# Minibinder design against Demequina FtsA

The target is the cell division protein FtsA from Demequina.

Target sequence: MATRQVAIDVGATVVRVAEVELRGGDDPRAGAALTAYAERALPAGVMREGQVEEPGAFSSAVKEALSAAKVKPKKAILAIGHPSVVVREVDVPTQSMSEVRASLAFHVQDSLPMAVDDALLDFYPSVEIETQSGPMLRGLLVAAPREFVRGLISGLDEAGIGPARIDHKAFALWRGTVRGELMTSNVATVDVGAETTTVVVSQHGSPRLVRVLPQGGSDATKAIASAFKGASIDAEALKFQIGMNPNVGTEQRPVAEAVAHVMSPLIDSIRNTLVYFASSNPGAGAERIVLSGGGAYMAGFGQALSSATRLPVMIGDPMQGAVVSKKVDAQQFRGREATLATVVGLAMGGAA

Starting binder sequence: SVEEEAEKIIEKALEKFPEKYRETLRKIFEKFMKKALKAAEKGNLDALERLKKLAKDVAFDYMLKSLLSEELAQAGLKAIEEIFEKIKEQMQ

Predicted structure:
């Protein structure tokens, strides 16, 4: 039995809509089909710090994306992934998942940077461990500020869309980037969005670490625009054409240097995250990096990241092993397929 | 007391950080120090080790999101090691 699911990925500068048809059977993602896709820009000022600031413009963009994708869902799968959403490894007493979820607040309140009553909690178990106090489940706690979730739901309600499910962006990215051969290795997915970067480390196909950094590709765009103030330039285009490529001519070097300067702290933070995890979890350290998000296409970024981490870097392909329906105009994302990792990974969620 | 000695470790470690970050880091270090003291009084080594791992994770996340250098991040993690080692000595 085939099922169709619609996901809406609300980014800082783009909203993306995808519909995926999942086949029944042992591996629903095998043979999955992308049956609808569209995206629309979110103008400056519409989103701020992960929240909807301009509901009318936001609603219009969502409605336009749905119309362009030719889908009319009542509910969609949504993601949250702002840095204020916390993901931590915690241990809780071994119980059924229903009981674990019912008691999460009591067991994890000390690990949260916010009052537990202000958070929505979920738990993703990884392994059972034996302790002096008895058996415990080790896993990933997700704590989302209620305000952020309420704001997202409220903004989409104006477009006539309710939540079917709300997922963390990191788990969607993992589904969209860790597939096939990658399921047997330790992989770091690094999604460089406009204003945030998400790092997910998975060990043999199981997510083990999530970090969300408050930096993204817009820092490079702003640096280029500032460096060429008063000139008629397309800073976004220069970011992708020149980026931080060290092998450019004299006229282009100021662009490359400006981008390299502002991106170096992000690259260092990614490396620090991977080193911290590897040192804290012997045998689980990432063996390769999969890039996604718009920043994956910044010239020279993948090379600099590979050099800094001493790991091979590849650009993710969320459509690997999936069929793209003839009804979808694939030219929309040709050459930038890695930008679909979140929305595709969301649409594949909930398929056990 | 062990608590007073741990507080000295905290304040010495904070001197390495820019003023902007000290209040938040102090709150993190003191919160976990106090919980570690309780676990040590009960003789619960497993709880102490779990608290140490959690303290490191919370502090590292804050320092990473604050874009602090690797050297400062390692200093913060080392401070947590020292705090917990001091408290663990109380159990011996």
């Amino acid at each position: 039995m085939a099922t169709r699911q619609v996901a809406i990925d609300v980014g800082a500068t783009v909203v993306r809509v995808a519909e995926v048809e999942l086949r029944g059977g042992d591996d629903p993602r095998a043979g999955a089909a992308l049956t609808a896709y569209a995206e629309r820009a979110l103008p400056a000022g519409v989103m701020r710090e992960g929240q909807v600031e301009e509901p009318g413009a936001f609603s219009s963009a969502v409605k336009e994306a749905l119309s362009a994708a030719k889908v009319k869902p009542k509910k969609a799968i949504l993601a949250i992934g702002h840095p204020s959403v916390v993901v931590r490894e915690v241990d809780v007493p071994t119980q059924s998942m229903s009981e674990v979820r019912a008691s999460l607040a009591f067991h994890v309140q000390d690990s949260l940077p916010m009052a537990v009553d202000d958070a929505l909690l979920d738990f993703y178990p990884s392994v059972e461990i034996e302790t002096q106090s008895g058996p415990m489940l080790r896993g990933l706690l997700v704590a989302a500020p209620r305000e952020f979730v309420r704001g997202l739901i409220s903004g989409l309600d104006e477009a006539g869309i309710g939540p079917a499910r709300i997922d963390h962006k990191a788990f969607a990215l993992w589904r969209g980037t860790v597939r096939g051969e990658l399921m047997t290795s330790n992989v770091a997915t690094v999604d460089v969005g406009a204003e945030t970067t998400t790092v997910v480390v998975s060990q043999h196909g199981s997510p083990r670490l999530v970090r969300v950094l408050p930096q993204g590709g817009s820092d490079a765009t702003k640096a280029i625009a500032s460096a060429f103030k008063g000139a008629s330039i397309d800073a976004e285009a220069l970011k992708f054409q020149i980026g931080m490529n060290p092998n450019v001519g004299t006229e282009q070097r100021p662009v490359a240097e400006a981008v390299a300067h502002v991106m170096s702290p992000l690259i260092d933070s990614i490396r620090n995250t991977l080193v911290y995890f590897a040192s804290s979890n012997p045998g689980a350290g990432a063996e390769r990096i999969v890039l996604s998000g718009g920043g994956a296409y910044m010239a020279g970024f993948g090379q600099a990241l590979s050099s800094a981490t001493r790991l091979p870097v590849m650009i993710g392909d969320p459509m690997q092993g999936a069929v793209v329906s003839k009804k979808v105009d694939a030219q929309q994302f040709r050459g930038r397929e890695a930008t679909l990792a979140t929305v595709v990974g969301l649409a594949m969620g909930g398929a056990a | 007391s062990v608590e007073e000695e741990a507080e000295k470790i905290i304040e010495k470690a904070l001197e390495k950080f820019p003023e902007k970050y000290r209040e938040t880091l102090r709150k993190i270090f003191e919160k976990f120090m106090k919980k570690a003291l309780k676990a040590a009084e009960k003789g619960n080594l497993d709880a102490l080790e779990r608290l140490k791992k959690l303290a490191k994770d919370v502090a590292f996340d804050y320092m990473l999101k604050s874009l602090l250098s690797e050297e400062l991040a390692q200093a913060g993690l080392k401070a947590i090691e020292e705090i917990f080692e001091k408290i663990k000595e109380q159990m011996q």

All structures and binding outcomes here are computed predictions, with no affinity measurements behind them.

## Helix 3 and the outlying surface

The first mutant, L64H, gives a predicted loss relative to the starting design, which remains the incumbent. Leu64, in the binder's third helix, lies against target Arg211, Leu213 and Ser269. Histidine still touches Leu213 and Ser269, and forms hydrogen bonds to the Ser269 backbone and to Thr273, but it leaves Arg211. Binder Asp57 also gives up its salt bridges to target Arg88 and Arg211. The new hydrogen bonds may be too little compensation for those ion pairs and for placing a polar ring beside a leucine.

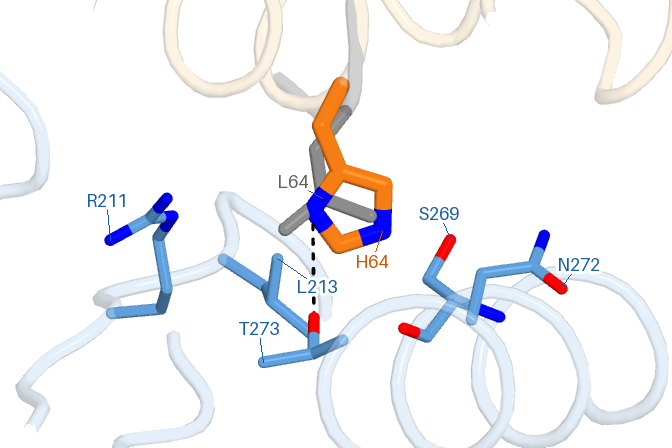
L64H near target Arg211, Leu213, Ser269 and Thr273, with the old side chain in gray, the new one in orange and target residues in blue. Each close-up shows one of several predicted models, with close polar atoms joined by dashes; only those that persist from model to model count as bonds in the text.

S66R leaves predicted binding essentially unchanged and is not retained. Neither serine nor arginine at this helix 3 position makes a lasting contact with the target. Binder Asp61 stops packing against target Arg88, at no apparent cost.

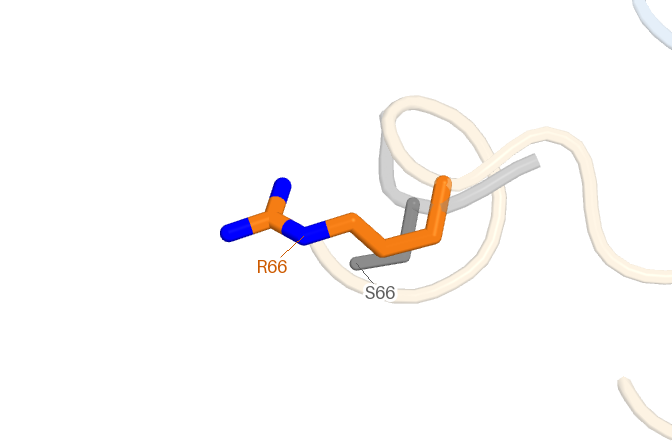
S66R, with no target residue near enough to be drawn.

With V58Q, the outcome is a predicted loss. Val58, also in helix 3, rests against target Arg88, whereas glutamine reaches toward a target loop, touching Pro113 and hydrogen bonding to the backbone of nearby Asp110. Binder Lys31 loses its own hold on Asp110 and bonds to the Leu112 backbone instead. The longer side chain may therefore displace an existing interaction while also giving up the nonpolar contact with the stem of Arg88.

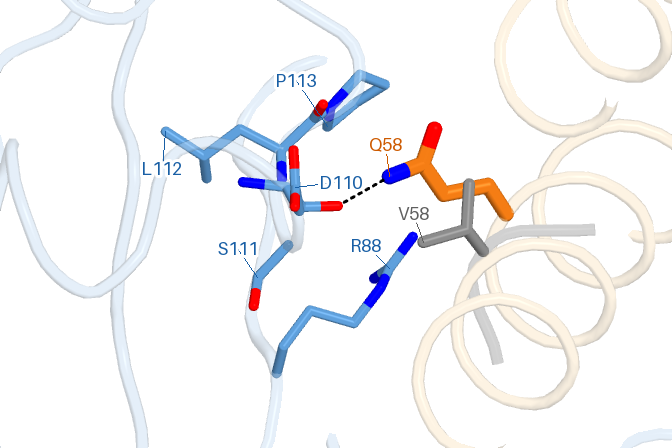
V58Q beside target Arg88, Asp110 and Pro113.

The helix 1 change E7Q is neutral in the prediction, and the incumbent stands. Position 7 has no persistent target contact with either side chain, so removing its charge plausibly matters little to the interface.

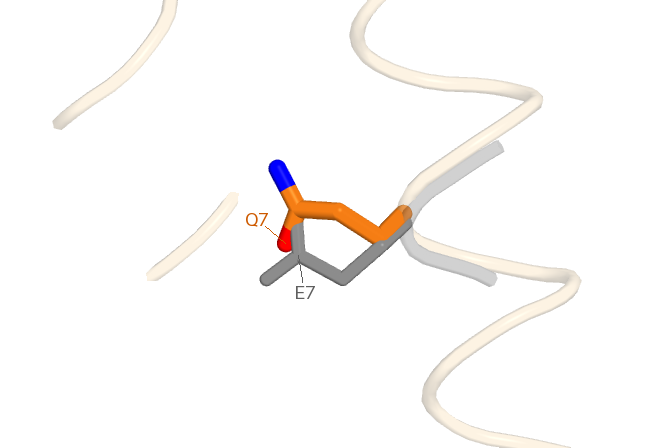
E7Q, with no target residue within drawing range.

L64V produces a predicted gain and becomes the incumbent. Valine keeps the contacts with target Leu213 and Ser269, drops the one with Arg211, and makes a hydrogen bond from its backbone to Ser269. In the loop that follows, binder Leu67 now reaches target Pro265, while binder Arg50, Asp61 and Lys65 each shed some packing. A compact nonpolar residue may let this end of helix 3 settle more comfortably than leucine or histidine allows.

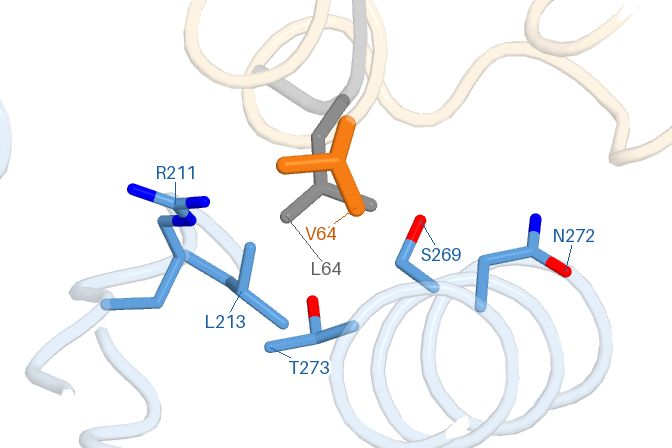
L64V among target Arg211, Leu213 and Ser269.

Combining V58W with L67I leads to a large predicted loss. Tryptophan spreads across target Val86, Arg88, Leu112, Pro113 and Met114, while isoleucine keeps the contacts that Leu67 makes with target Gln215 and Pro265. Binder Lys31 is again drawn away from Asp110, this time to Pro113. The resemblance to V58Q suggests that larger residues at position 58 disturb this edge of the interface, although a cost from L67I cannot be excluded.

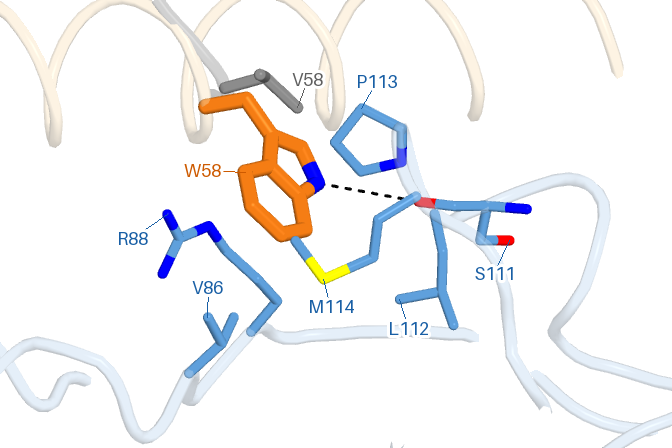
V58W against target Val86, Arg88, Leu112, Pro113 and Met114.

## The target helix around Asn272 and nearby charges

The mutant carrying F32R and F60M shows a large predicted loss. In helix 3, Phe60 lies across target Asn272, Thr273 and Tyr276, and methionine preserves the Asn272 and Tyr276 contacts but misses Thr273. In helix 2, Phe32 only grazes target Asp110, and arginine is similarly peripheral. Binder Lys31 also loses its hydrogen bond to the Asp110 backbone. A flexible chain may cover the target helix less well than a flat ring, and arginine could unsettle the binder's own fold, but the two effects are not separated.

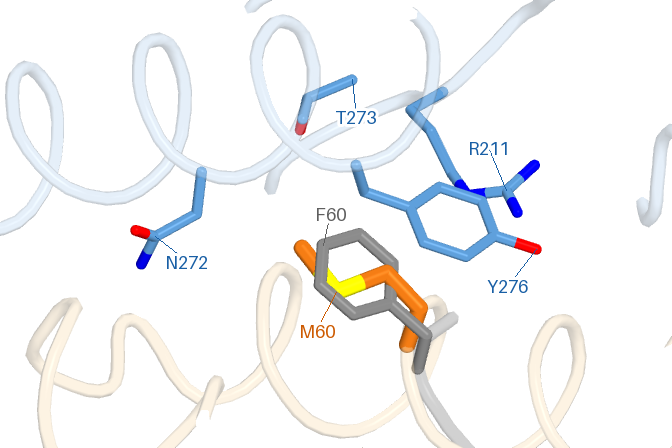
F60M beside target Asn272, Thr273 and Tyr276.

For F60K with L68E, the predicted loss is large, and the model cannot place the binder with confidence. New contacts therefore cannot be assigned. In the incumbent, Phe60 covers the target helix and the loop residue Leu68 just brushes target Asn272. Both changes exchange a hydrophobic group for a charge, and Lys60 would sit near target Arg211, so burial of charge or repulsion are possible causes.

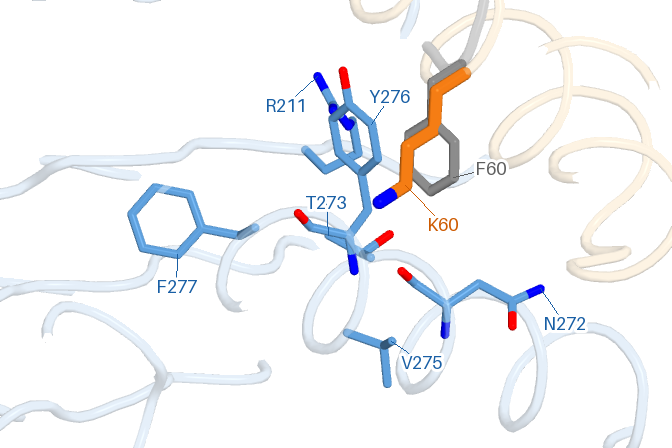
F60K laid onto the earlier design's pose, near target Arg211, Asn272, Thr273 and Tyr276.

D61S together with E70D incurs a large predicted loss. Asp61 in helix 3 forms a salt bridge with target Arg211, and Glu70 in helix 4 forms one with target Arg271. Ser61 still touches Arg211 and Asp70 still touches Asn272, but both ion pairs disappear. Serine has no charge, and aspartate is one methylene shorter than glutamate, which suggests that charge and reach matter here. Neither change is tested alone.

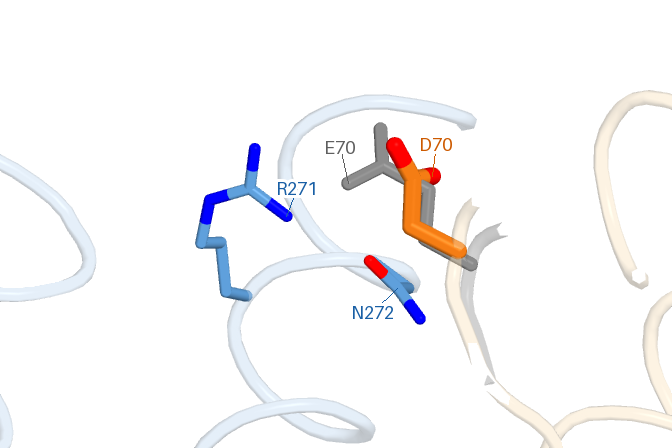
E70D beside target Arg271 and Asn272.

## Helix 2

L37I makes no appreciable difference to predicted binding and is set aside. Position 37 has no stable contact with the target before or after, and the binder appears to tolerate this exchange between hydrophobic isomers.

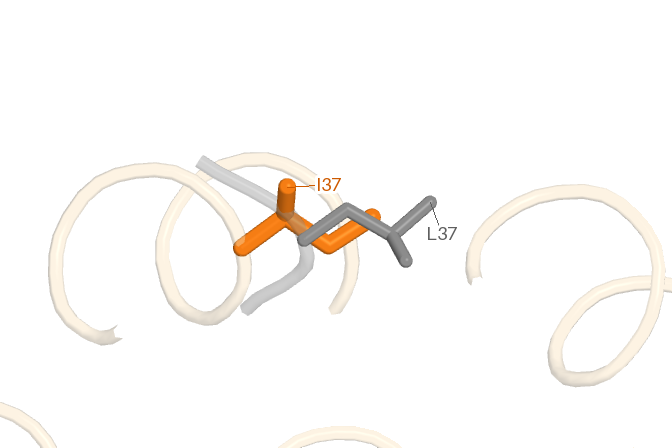
L37I, with no target residue close enough to appear.

## Helices 3 and 4 across the binding face

Pairing D61Y with E70Q gives a large predicted loss, with no reliable placement of the binder. These changes remove the negative charges that pair with target Arg211 and Arg271 in the incumbent. Glutamine has the length of glutamate but cannot form a salt bridge, and tyrosine adds considerable bulk. The result is consistent with a need for one or both acids, though it does not show which.

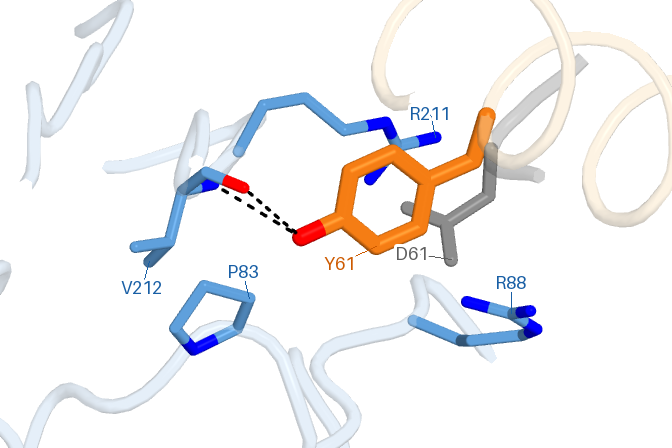
D61Y near target Pro83, Arg88, Arg211 and Val212.

A large predicted loss follows V64L with E70H. The restored leucine contacts target Arg211, Ser269 and Thr273 but not Leu213, and binder Leu67 leaves target Pro265. His70 lies against target Arg271 and Asn272 and makes hydrogen bonds to Asn272 and, through its backbone, to Asp268, yet the Arg271 salt bridge is gone. Undoing L64V probably accounts for part of the loss, and the mostly neutral histidine may add to it.

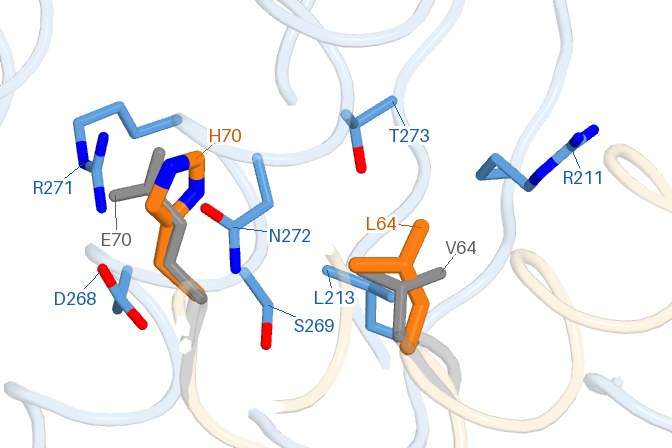
V64L and E70H among target Arg211, Leu213, Asp268, Ser269, Arg271 and Asn272.

K53R with S66R yields a predicted gain, and both changes join Val64 in the new incumbent. Lys53, in helix 3, sits close to the like charge of target Arg138. Arginine is near both Arg138 and Arg208, but it also forms a salt bridge with target Glu89 and a hydrogen bond to Asn281, which its longer reach and broad guanidinium group may make possible. Arg66 again stays clear of the target and was neutral alone in the starting design, so K53R is the likelier source. The gain comes despite loss of the hydrogen bond between the Val64 backbone and target Ser269.

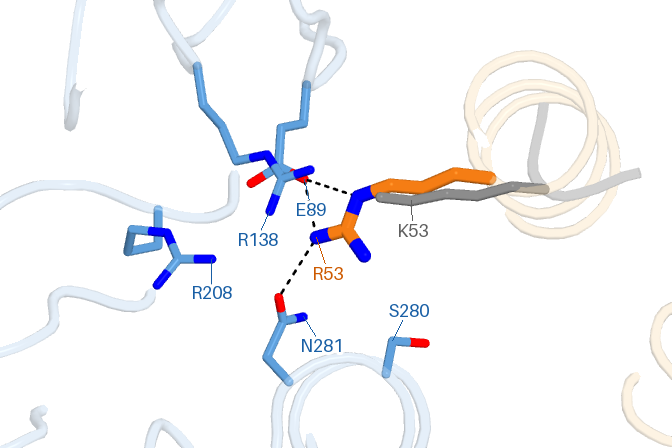
K53R among target Glu89, Arg138, Arg208 and Asn281.

Introducing F60Y and K65S results in a large predicted loss. The binder shifts on the target, and Tyr60 keeps only Tyr276 of the partners that phenylalanine has. Lys65, in helix 3, packs against target Pro83 and hydrogen bonds to its backbone, whereas serine merely skims the target stretch from Arg211 to Pro214. Binder Arg53 also loses its salt bridge to Glu89, and Lys31 its hydrogen bond to Asp110. The added hydroxyl may be hard to accommodate, or the short serine may release an anchor, and either could move the pose.

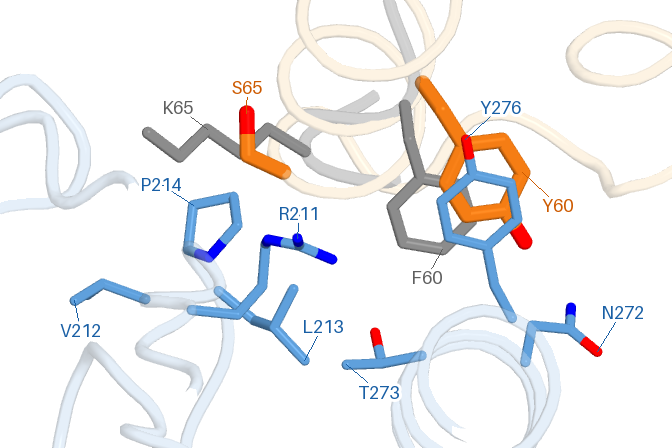
F60Y and K65S, with target Arg211 through Pro214, Asn272, Thr273 and Tyr276.

A73L brings a predicted gain and is carried forward. Ala73 in helix 4 makes no sustained target contact, while leucine reaches target Asn272, which binder Phe60 and Glu70 already touch. The larger nonpolar side chain probably fills spare room along the target helix, outweighing a lost hydrogen bond between binder Asp57 and target Tyr276.

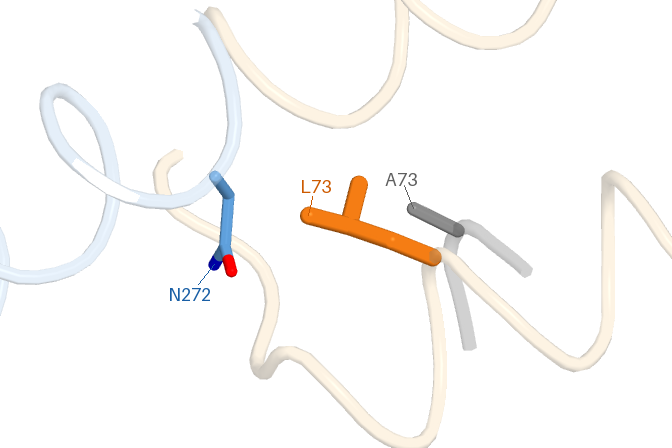
A73L beside target Asn272.

## The resulting design and the target's preferences

The best design carries K53R, L64V, S66R and A73L. It shows a large predicted gain over the starting binder, and its interface is modelled with confidence.

Final binder sequence: SVEEEAEKIIEKALEKFPEKYRETLRKIFEKFMKKALKAAEKGNLDALERLKRLAKDVAFDYMVKRLLSEELLQAGLKAIEEIFEKIKEQMQ

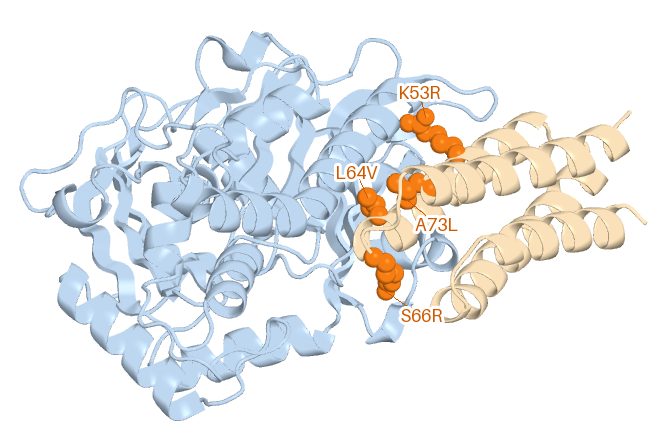
The whole final complex, with the target in pale blue, the binder in pale orange and side chains that differ from the start as orange spheres.

The predictions favor acids facing the target's arginines. Binder Asp57 and Asp61 pair with Arg88 and Arg211, and Glu70 pairs with Arg271. Around them, binder Arg53 engages target Glu89 and Asn281, Lys31 and Lys35 hold Asp110, and Lys65 bonds to the Pro83 backbone.

They also favor nonpolar side chains matched to the available space. Binder Phe60, Leu73 and Leu77 cover the target helix bearing Asn272 and Tyr276, and Leu67 meets Gln215 and Pro265. Valine is the preferred residue among those tried at position 58, against target Arg88, and at position 64, against Leu213 and Ser269.

The models argue against larger or polar residues at those two valine sites, against replacing Phe60, and against neutralizing or shortening the acids at 61 and 70, although the evidence for positions 60, 61 and 70 comes entirely from paired changes. Extra hydrogen bonds or broader contact offer no assurance of a predicted gain when they displace existing interactions, and the single changes at positions 7, 37 and 66, away from the target, do little.